# Designing an antibody Fv against a Peribacillus POTRA domain-containing protein

Target, a POTRA domain-containing protein from Peribacillus: MNINLEVTLLVNETQVLQKGVFPVNNSRFKENPNKEVALVTSEWIKQLRKKSGFFYEAQIVKVSYDNNEITDIIMESMFFRS

Starting Fv, with heavy (HC) and light (LC) chains each numbered sequentially: VH: DVQLQESGPSLVKPSQTLSLTCSVTGDSSNETAYSWIRKFPGNRLEYMGYVDINGQDDYNPSLKSRISITRDTSKNQYYLDLNSVTTEDTATYYCANNLGKYWGQGTLVTVSA VL: DIVLTQSPATLSVTPGNSVSLSCRASQSSFSARHWYQQKSHESPRLLIKYLIKRASGIPSRFRGRGRGTRFRLSINSVETEDFGMYFCQQLSNDNVTFGGGTKLEIK

Modelled complex:
């Protein structure tokens, strides 16, 4: 199944929304949705950093999946995945 | 709520291994990971590294050759080992959750001959 | 490493006045930015997370802002319990650093 991820960034005092639709592993999502979403989000943030010629100066403000704010959950998990 | 407590020796000799324990009460979440941070004389803070719920770790590159952070999930304890210490490792050592919402009281470790 | 430079090193203020603390990153980053307070004989306390969001239980007189490599903590109408050290932090995937601190003291 797919989830809708949204990351709100602050770039030169302007909030910029990044959106993406990502597949999740159905078994892992049912077992622990926060863990699976954190994994998918962490990989996406890595991709955004690689393509960051435009976003090399950006500050993470908010992360949501399917309209649920998960910023704290993701930030706990992101450092675990580096 | 969540409470963290550092414990270990307050005095370590140069070249020895500094070993500290962080005991966590009130938190049973499998989604939480814990970090070690130290504060040097003169109020400079340094992030040392973390360990996650799966036992995976990541370290400050400046310490990577001599640091180990581990977890015992059955005891809800987190461990810092810092090898080959010098007097420059004298600091107050804190454990904290990765969000930085909960911190231990800190423990002063002095490295002296 | 990304070096965070805090200024001023010491800020003297009379209670009731407002202040602004500055933190500058040595380079651009895709990161999160936080502020901590540390009073004498206490552990650090998270004040502002993700650049602008107050942590739970933090009074509305604390506000975070940022632009480019520079970010700031404002304290409107400083109260006597606000005196102490303030540290900025930045978190990128493999690089977590703190600023050198600003001491907020009574004038």
């Amino acid at each position: 199944m797919n989830i809708n991820l949204e990351v709100t960034l602050l770039v030169n005092e302007t909030q910029v929304l990044q959106k993406g639709v990502f597949p999740v592993n159905n078994s892992r999502f049912k077992e622990n949705p926060n863990k699976e979403v954190a994994l998918v989000t962490s990989e996406w943030i890595k991709q955004l950093r690689k393509k960051s010629g435009f976003f090399y100066e950006a500050q993470i403000v908010k992360v949501s999946y399917d309209n649920n704010e998960i910023t704290d959950i993701i930030m706990e998990s992101m450092f675990f995945r580096s | 709520d969540v409470q963290l407590q550092e414990s270990g020796p307050s005095l370590v000799k140069p070249s020895q291994t500094l070993s500290l324990t962080c005991s966590v009460t009130g938190d049973s979440s499998n989604e939480t990971a814990y970090s070690w941070i130290r504060k040097f004389p003169g109020n400079r803070l340094e992030y040392m590294g973390y360990v996650d719920i799966n036992g995976q770790d990541d370290y400050n590159p400046s310490l990577k050759s001599r640091i180990s952070i581990t977890r015992d999930t059955s005891k809800n304890q987190y461990y810092l080992d810092l090898n080959s210490v010098t007097t420059e490792d004298t600091a107050t050592y804190y454990c904290a959750n990765n969000l930085g919402k909960y911190w231990g009281q800190g423990t002063l470790v002095t490295v002296s001959a | 490493d990304i070096v965070l430079t805090q200024s001023p090193a010491t800020l003297s203020v009379t209670p009731g006045n407002s202040v602004s603390l500055s933190c500058r990153a040595s380079q651009s980053s895709f990161s999160a930015r936080h502020w901590y307070q540390q009073k004498s004989h206490e552990s650090p306390r998270l004040l502002i997370k993700y650049l602008i969001k107050r942590a739970s239980g933090i009074p509305s007189r604390f506000r975070g802002r940022g632009r480019g490599t520079r970010f700031r903590l404002s304290i409107n109408s400083v109260e006597t319990e606000d005196f102490g050290m303030y540290f900025c932090q930045q978190l990128s995937n493999d690089n977590v650093t703190f600023g050198g601190g600003t001491k907020l003291e009574i004038k």

However plausible they look, all structures and binding effects here are computed, not measured.

## Round 1: HC N98K, LC S29H

HC N98 rests against target E76 and F80, while the LC S29 backbone hydrogen-bonds to target E57, A58 and Q59. What do lysine and histidine change?

Result: Predicted binding is about the same, so the starting design remains the template, the best design so far. HC K98 keeps both neighbors, but the pose shifts and LC H29 bonds only to target Q59. Gains and losses may cancel.

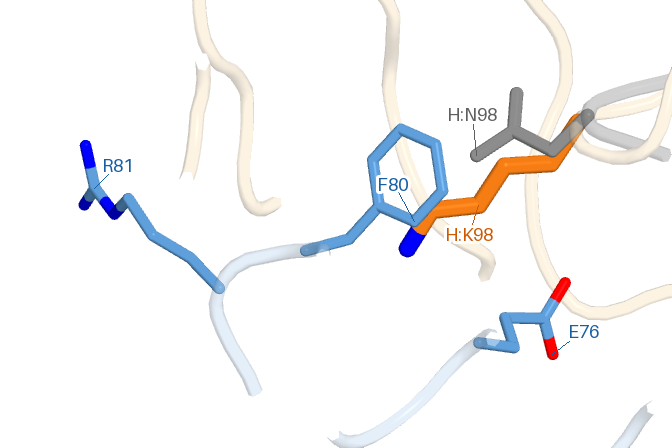
HC N98K near target E76, F80 and R81, with the old binder overlaid on the new pose (old side chain gray, new orange, target blue). Dashes in these pictures mark polar contacts in a single prediction; the text counts only contacts that most of the models share.

## Round 2: LC S31Q, LC Y50Q

LC S31 pairs backbones with target A58 and I60. LC Y50 covers target V61, T71 and M75 and hydrogen-bonds to D72. Can glutamine replace both?

Result: The calculation strongly disfavors the pair, and no reliable pose emerges. Losing the broad aromatic contact could explain this, as could crowding at LC 31.

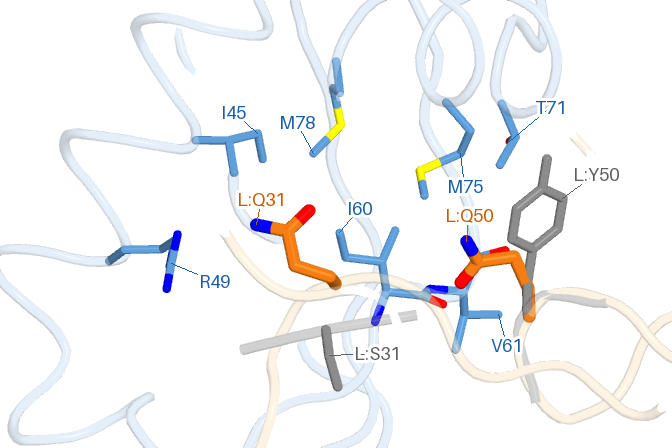
LC Y50Q and S31Q overlaid on the earlier pose, near target I60, V61, T71 and M75.

## Round 3: LC A32Q, LC R33H

LC A32 grazes target Q59 and M75, while LC R33 salt-bridges target E57 and hydrogen-bonds to Q59. How do mutations here fare?

Result: They are predicted to diminish binding. The binder's placement is uncertain, but a shorter, mostly neutral histidine probably cannot sustain the salt bridge.

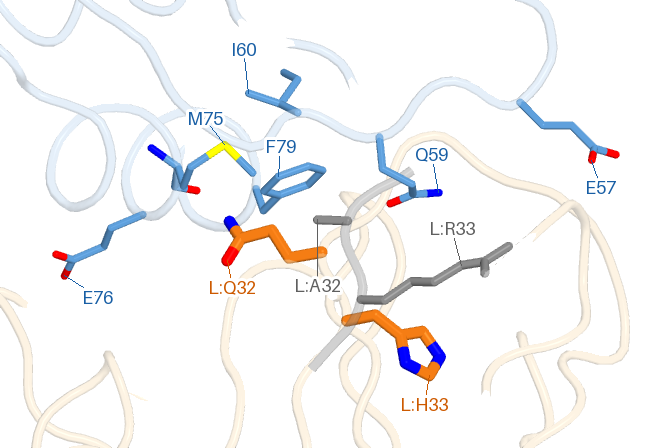
LC A32Q and R33H near target E57, Q59 and M75.

## Round 4: LC F30I

LC F30 sits among target L9, I45, L48, R49, A58 and I60. What happens when a branched side chain replaces the ring?

Result: The modelled interface improves, and this becomes the template. LC I30 touches target L48, R49, Y56 and I60, while LC S28 and N93 reach target F55 and K46, respectively. A smaller hydrophobe may let the loops settle closer.

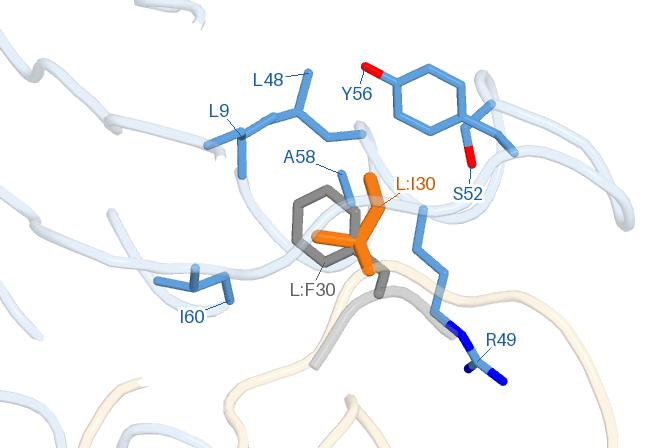
LC F30I among target L48, R49, Y56 and I60.

## Round 5: HC Y50W, HC D52N, LC L91Q

HC Y50 leans on target F80, HC D52 skims target S77, and LC L91 brushes target F80. What follows from changing all three?

Result: The combination is computed to be unfavorable. HC W50 meets target F79 instead, HC N52 has no stable partner, and LC Q91 makes only glancing contacts. HC E31 approaches target E76, so repulsion may contribute.

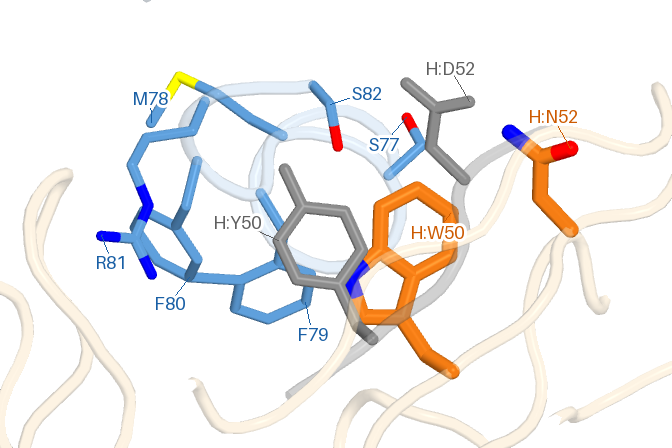
HC Y50W and D52N beside target S77, F79, F80 and R81.

## Round 6: HC N30D, LC R33Y

HC N30 has no lasting target contact, whereas LC R33 engages target E57 and Q59. Do aspartate and tyrosine suit these sites?

Result: The modelled interface deteriorates sharply, leaving no dependable pose. Removing a positive charge and adding a negative one may suit this acidic surface poorly.

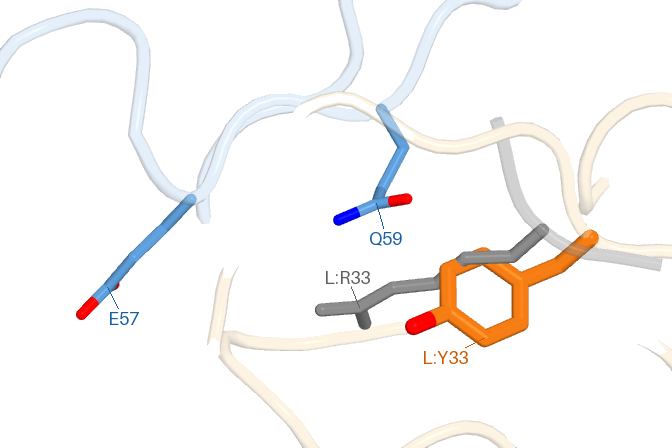
LC R33Y with target E57 and Q59.

## Round 7: LC S29G, LC L51I

The LC S29 backbone bonds to target E57 and A58, and LC L51 lies against target strand residues L10 and Q59. What comes of removing one side chain and reshaping the other?

Result: The pair is predicted to boost binding greatly and joins the template. In a shifted pose, the LC G29 and S31 backbones bond to target Q59, LC I51 keeps its neighbors, and HC D52 bonds to target S82. Better overall seating is a plausible cause, though neither mutation is tested alone.

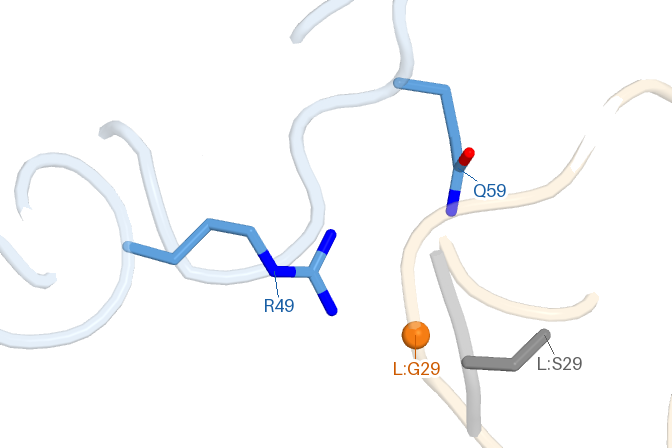
LC S29G near target R49 and Q59, with the old binder overlaid on the new pose.

## Round 8: HC T32S, HC Y50L, LC Y50W

HC T32 hydrogen-bonds to target E76, HC Y50 engages target F80 and the R81 backbone, and LC Y50 covers target V61, T71, D72 and M75. How does this trio respond?

Result: It is strongly disfavored by the calculation. LC W50 preserves its contacts, but HC S32 disengages and HC L50 retains only target F80. The lost heavy-chain hydrogen bonds are likely contributors.

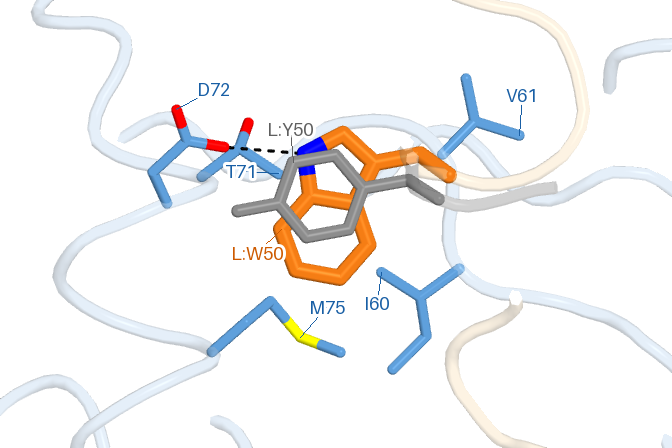
LC Y50W against target V61, T71, D72 and M75.

## Round 9: HC D52Y, LC I52F

HC D52 bonds to target S82, and LC I52 nestles against target L10, Q15 and V61. What do aromatic rings do here?

Result: They are computed to be highly unfavorable. LC F52 keeps the same neighbors, while HC Y52 loses the hydrogen bond and merely grazes target S77. That loss, or the added bulk, may be responsible.

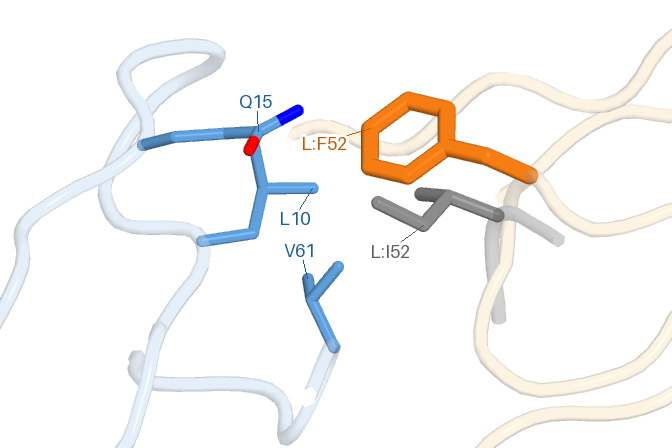
LC I52F beside target L10, Q15 and V61.

## Round 10: HC Y34W

HC Y34 makes no persistent target contact. Does a larger ring matter?

Result: The calculation is essentially indifferent, and the template stands. HC W34 also lacks a steady partner, which probably explains why.

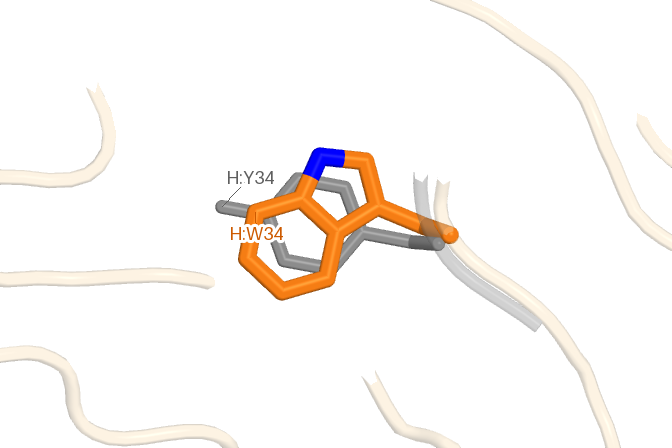
HC Y34W, with no target residue close enough to draw.

## Round 11: LC I52T

LC I52 covers target strand residues L10, Q15 and V61. Can threonine, also β-branched, do that job?

Result: This single mutation is predicted to diminish binding severely. No trustworthy pose remains, but threonine is probably too small and polar for this largely hydrophobic patch.

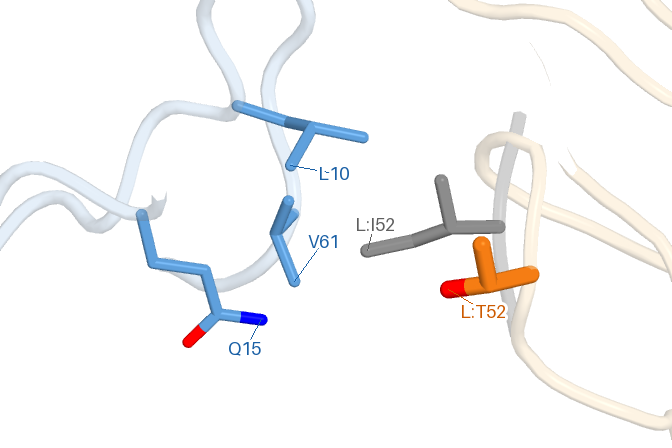
LC I52T with target L10, Q15 and V61.

## Round 12: HC T32Q, LC I30T, LC L91Q

HC T32 bonds to target E76, LC I30 touches target I45, R49 and I60, and LC L91 meets target F79 and F80. How do polar replacements fare?

Result: The calculation disfavors them heavily and cannot place the binder reliably. Weaker hydrophobic packing is a reasonable suspicion, though the individual effects cannot be separated.

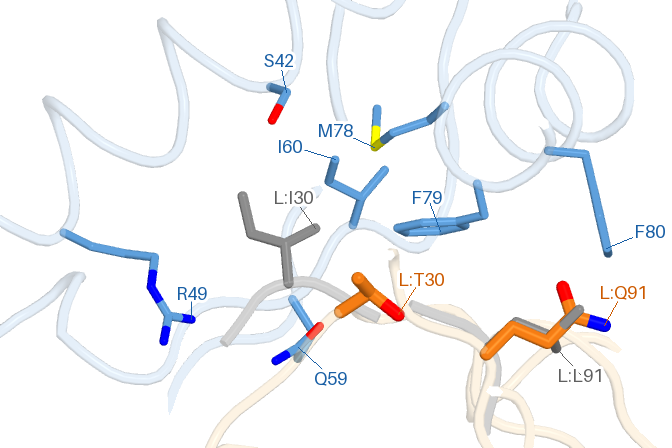
LC I30T and L91Q overlaid on the earlier pose, near target R49, I60, F79 and F80.

## Round 13: LC K49R

Framework residue LC K49 salt-bridges target D72. What if arginine supplies the charge?

Result: The modelled interface deteriorates. LC R49 forms the same salt bridge, so the contacts do not explain the decline.

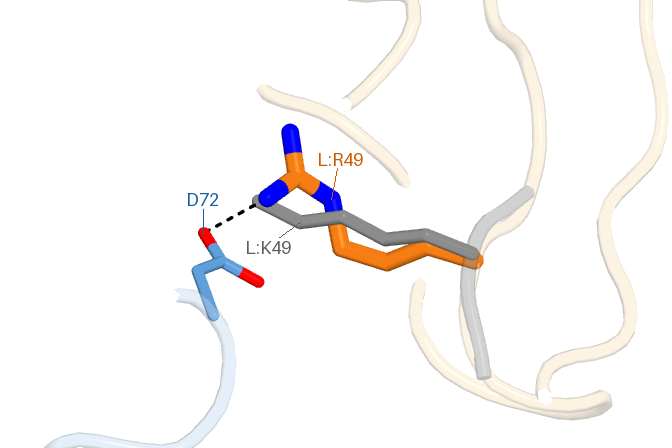
LC K49R beside target D72.

## Round 14: HC I53R, HC D58V, HC N98V

HC I53 and D58 lack steady partners, while HC N98 lies against target E76 and F80. What do an arginine and two valines bring?

Result: Together they are favored by the calculation and enter the template. HC R53 hydrogen-bonds to the target S82 backbone, HC V58 contacts target R81, and HC V98 keeps its neighbors. A fuller grip on the end of the target chain may explain the gain.

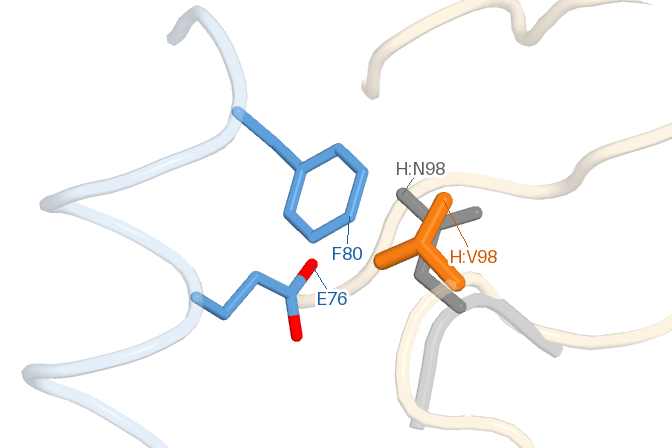
HC N98V with target E76 and F80.

## Round 15: LC L91Y

LC L91 now rests on target F80. What does a ring do beside this phenylalanine?

Result: The mutation is computed to be roughly neutral and is not kept. LC Y91 adds target F79, but LC A32 loses it and HC R53 loses its hydrogen bond, perhaps an even trade.

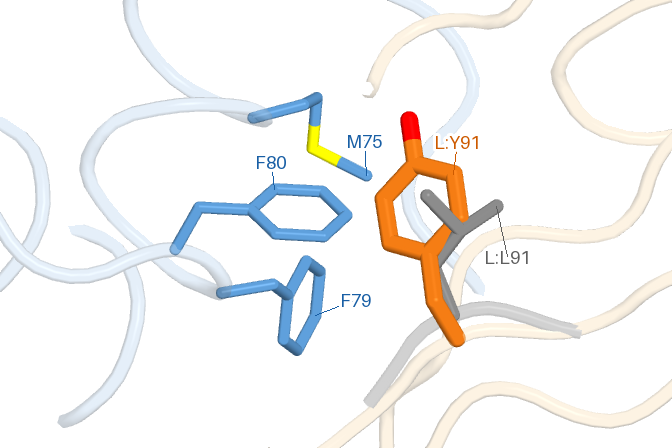
LC L91Y near target M75, F79 and F80.

## Round 16: LC G29R

LC G29 bonds to target Q59 through its backbone. Does a long, charged side chain make a difference?

Result: Predicted binding hardly moves, and the template keeps glycine. LC R29 preserves the backbone bond, suggesting that the gain in round 7 does not depend on glycine's flexibility.

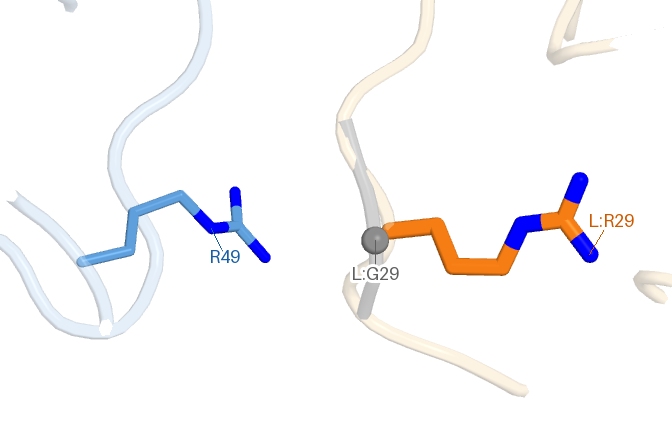
LC G29R beside target R49.

## The final design and what the target wants

The best design comes from round 14. It carries LC S29G, F30I and L51I with HC I53R, D58V and N98V, and is predicted to bind far better than the start.

Final sequence: VH: DVQLQESGPSLVKPSQTLSLTCSVTGDSSNETAYSWIRKFPGNRLEYMGYVDRNGQDVYNPSLKSRISITRDTSKNQYYLDLNSVTTEDTATYYCANVLGKYWGQGTLVTVSA VL: DIVLTQSPATLSVTPGNSVSLSCRASQSGISARHWYQQKSHESPRLLIKYIIKRASGIPSRFRGRGRGTRFRLSINSVETEDFGMYFCQQLSNDNVTFGGGTKLEIK

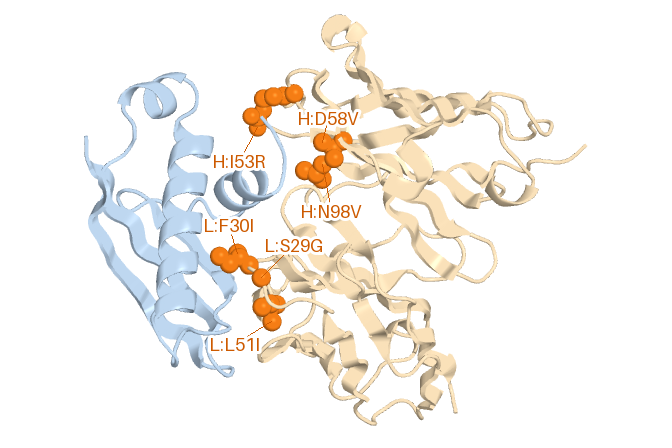
The final complex, with the target pale blue, the binder pale orange and side chains that differ from the start as orange spheres.

On the light chain, the predictions favor isoleucine at LC 30, against the target helix bearing I45 and R49, and at LC 52, over target L10 and V61. Single mutations support both. Combined mutations suggest keeping LC I51, a small LC S31, an aromatic LC Y50 and LC R33 beside target Q59. Lysine is preferred to arginine at LC 49, opposite target D72. LC 29 accepts glycine or arginine, and LC 91 accepts leucine or tyrosine against target F80.

On the heavy chain, the predictions favor HC T32 bonding to target E76, with HC Y50, D52, R53, V58 and V98 collectively supplying hydrogen bonds and packing around target F80 to S82. They argue against polar replacements on the hydrophobic patches, extra negative charge near target acids, and mutations that sacrifice the hydrogen bonds of HC T32, Y50 and D52.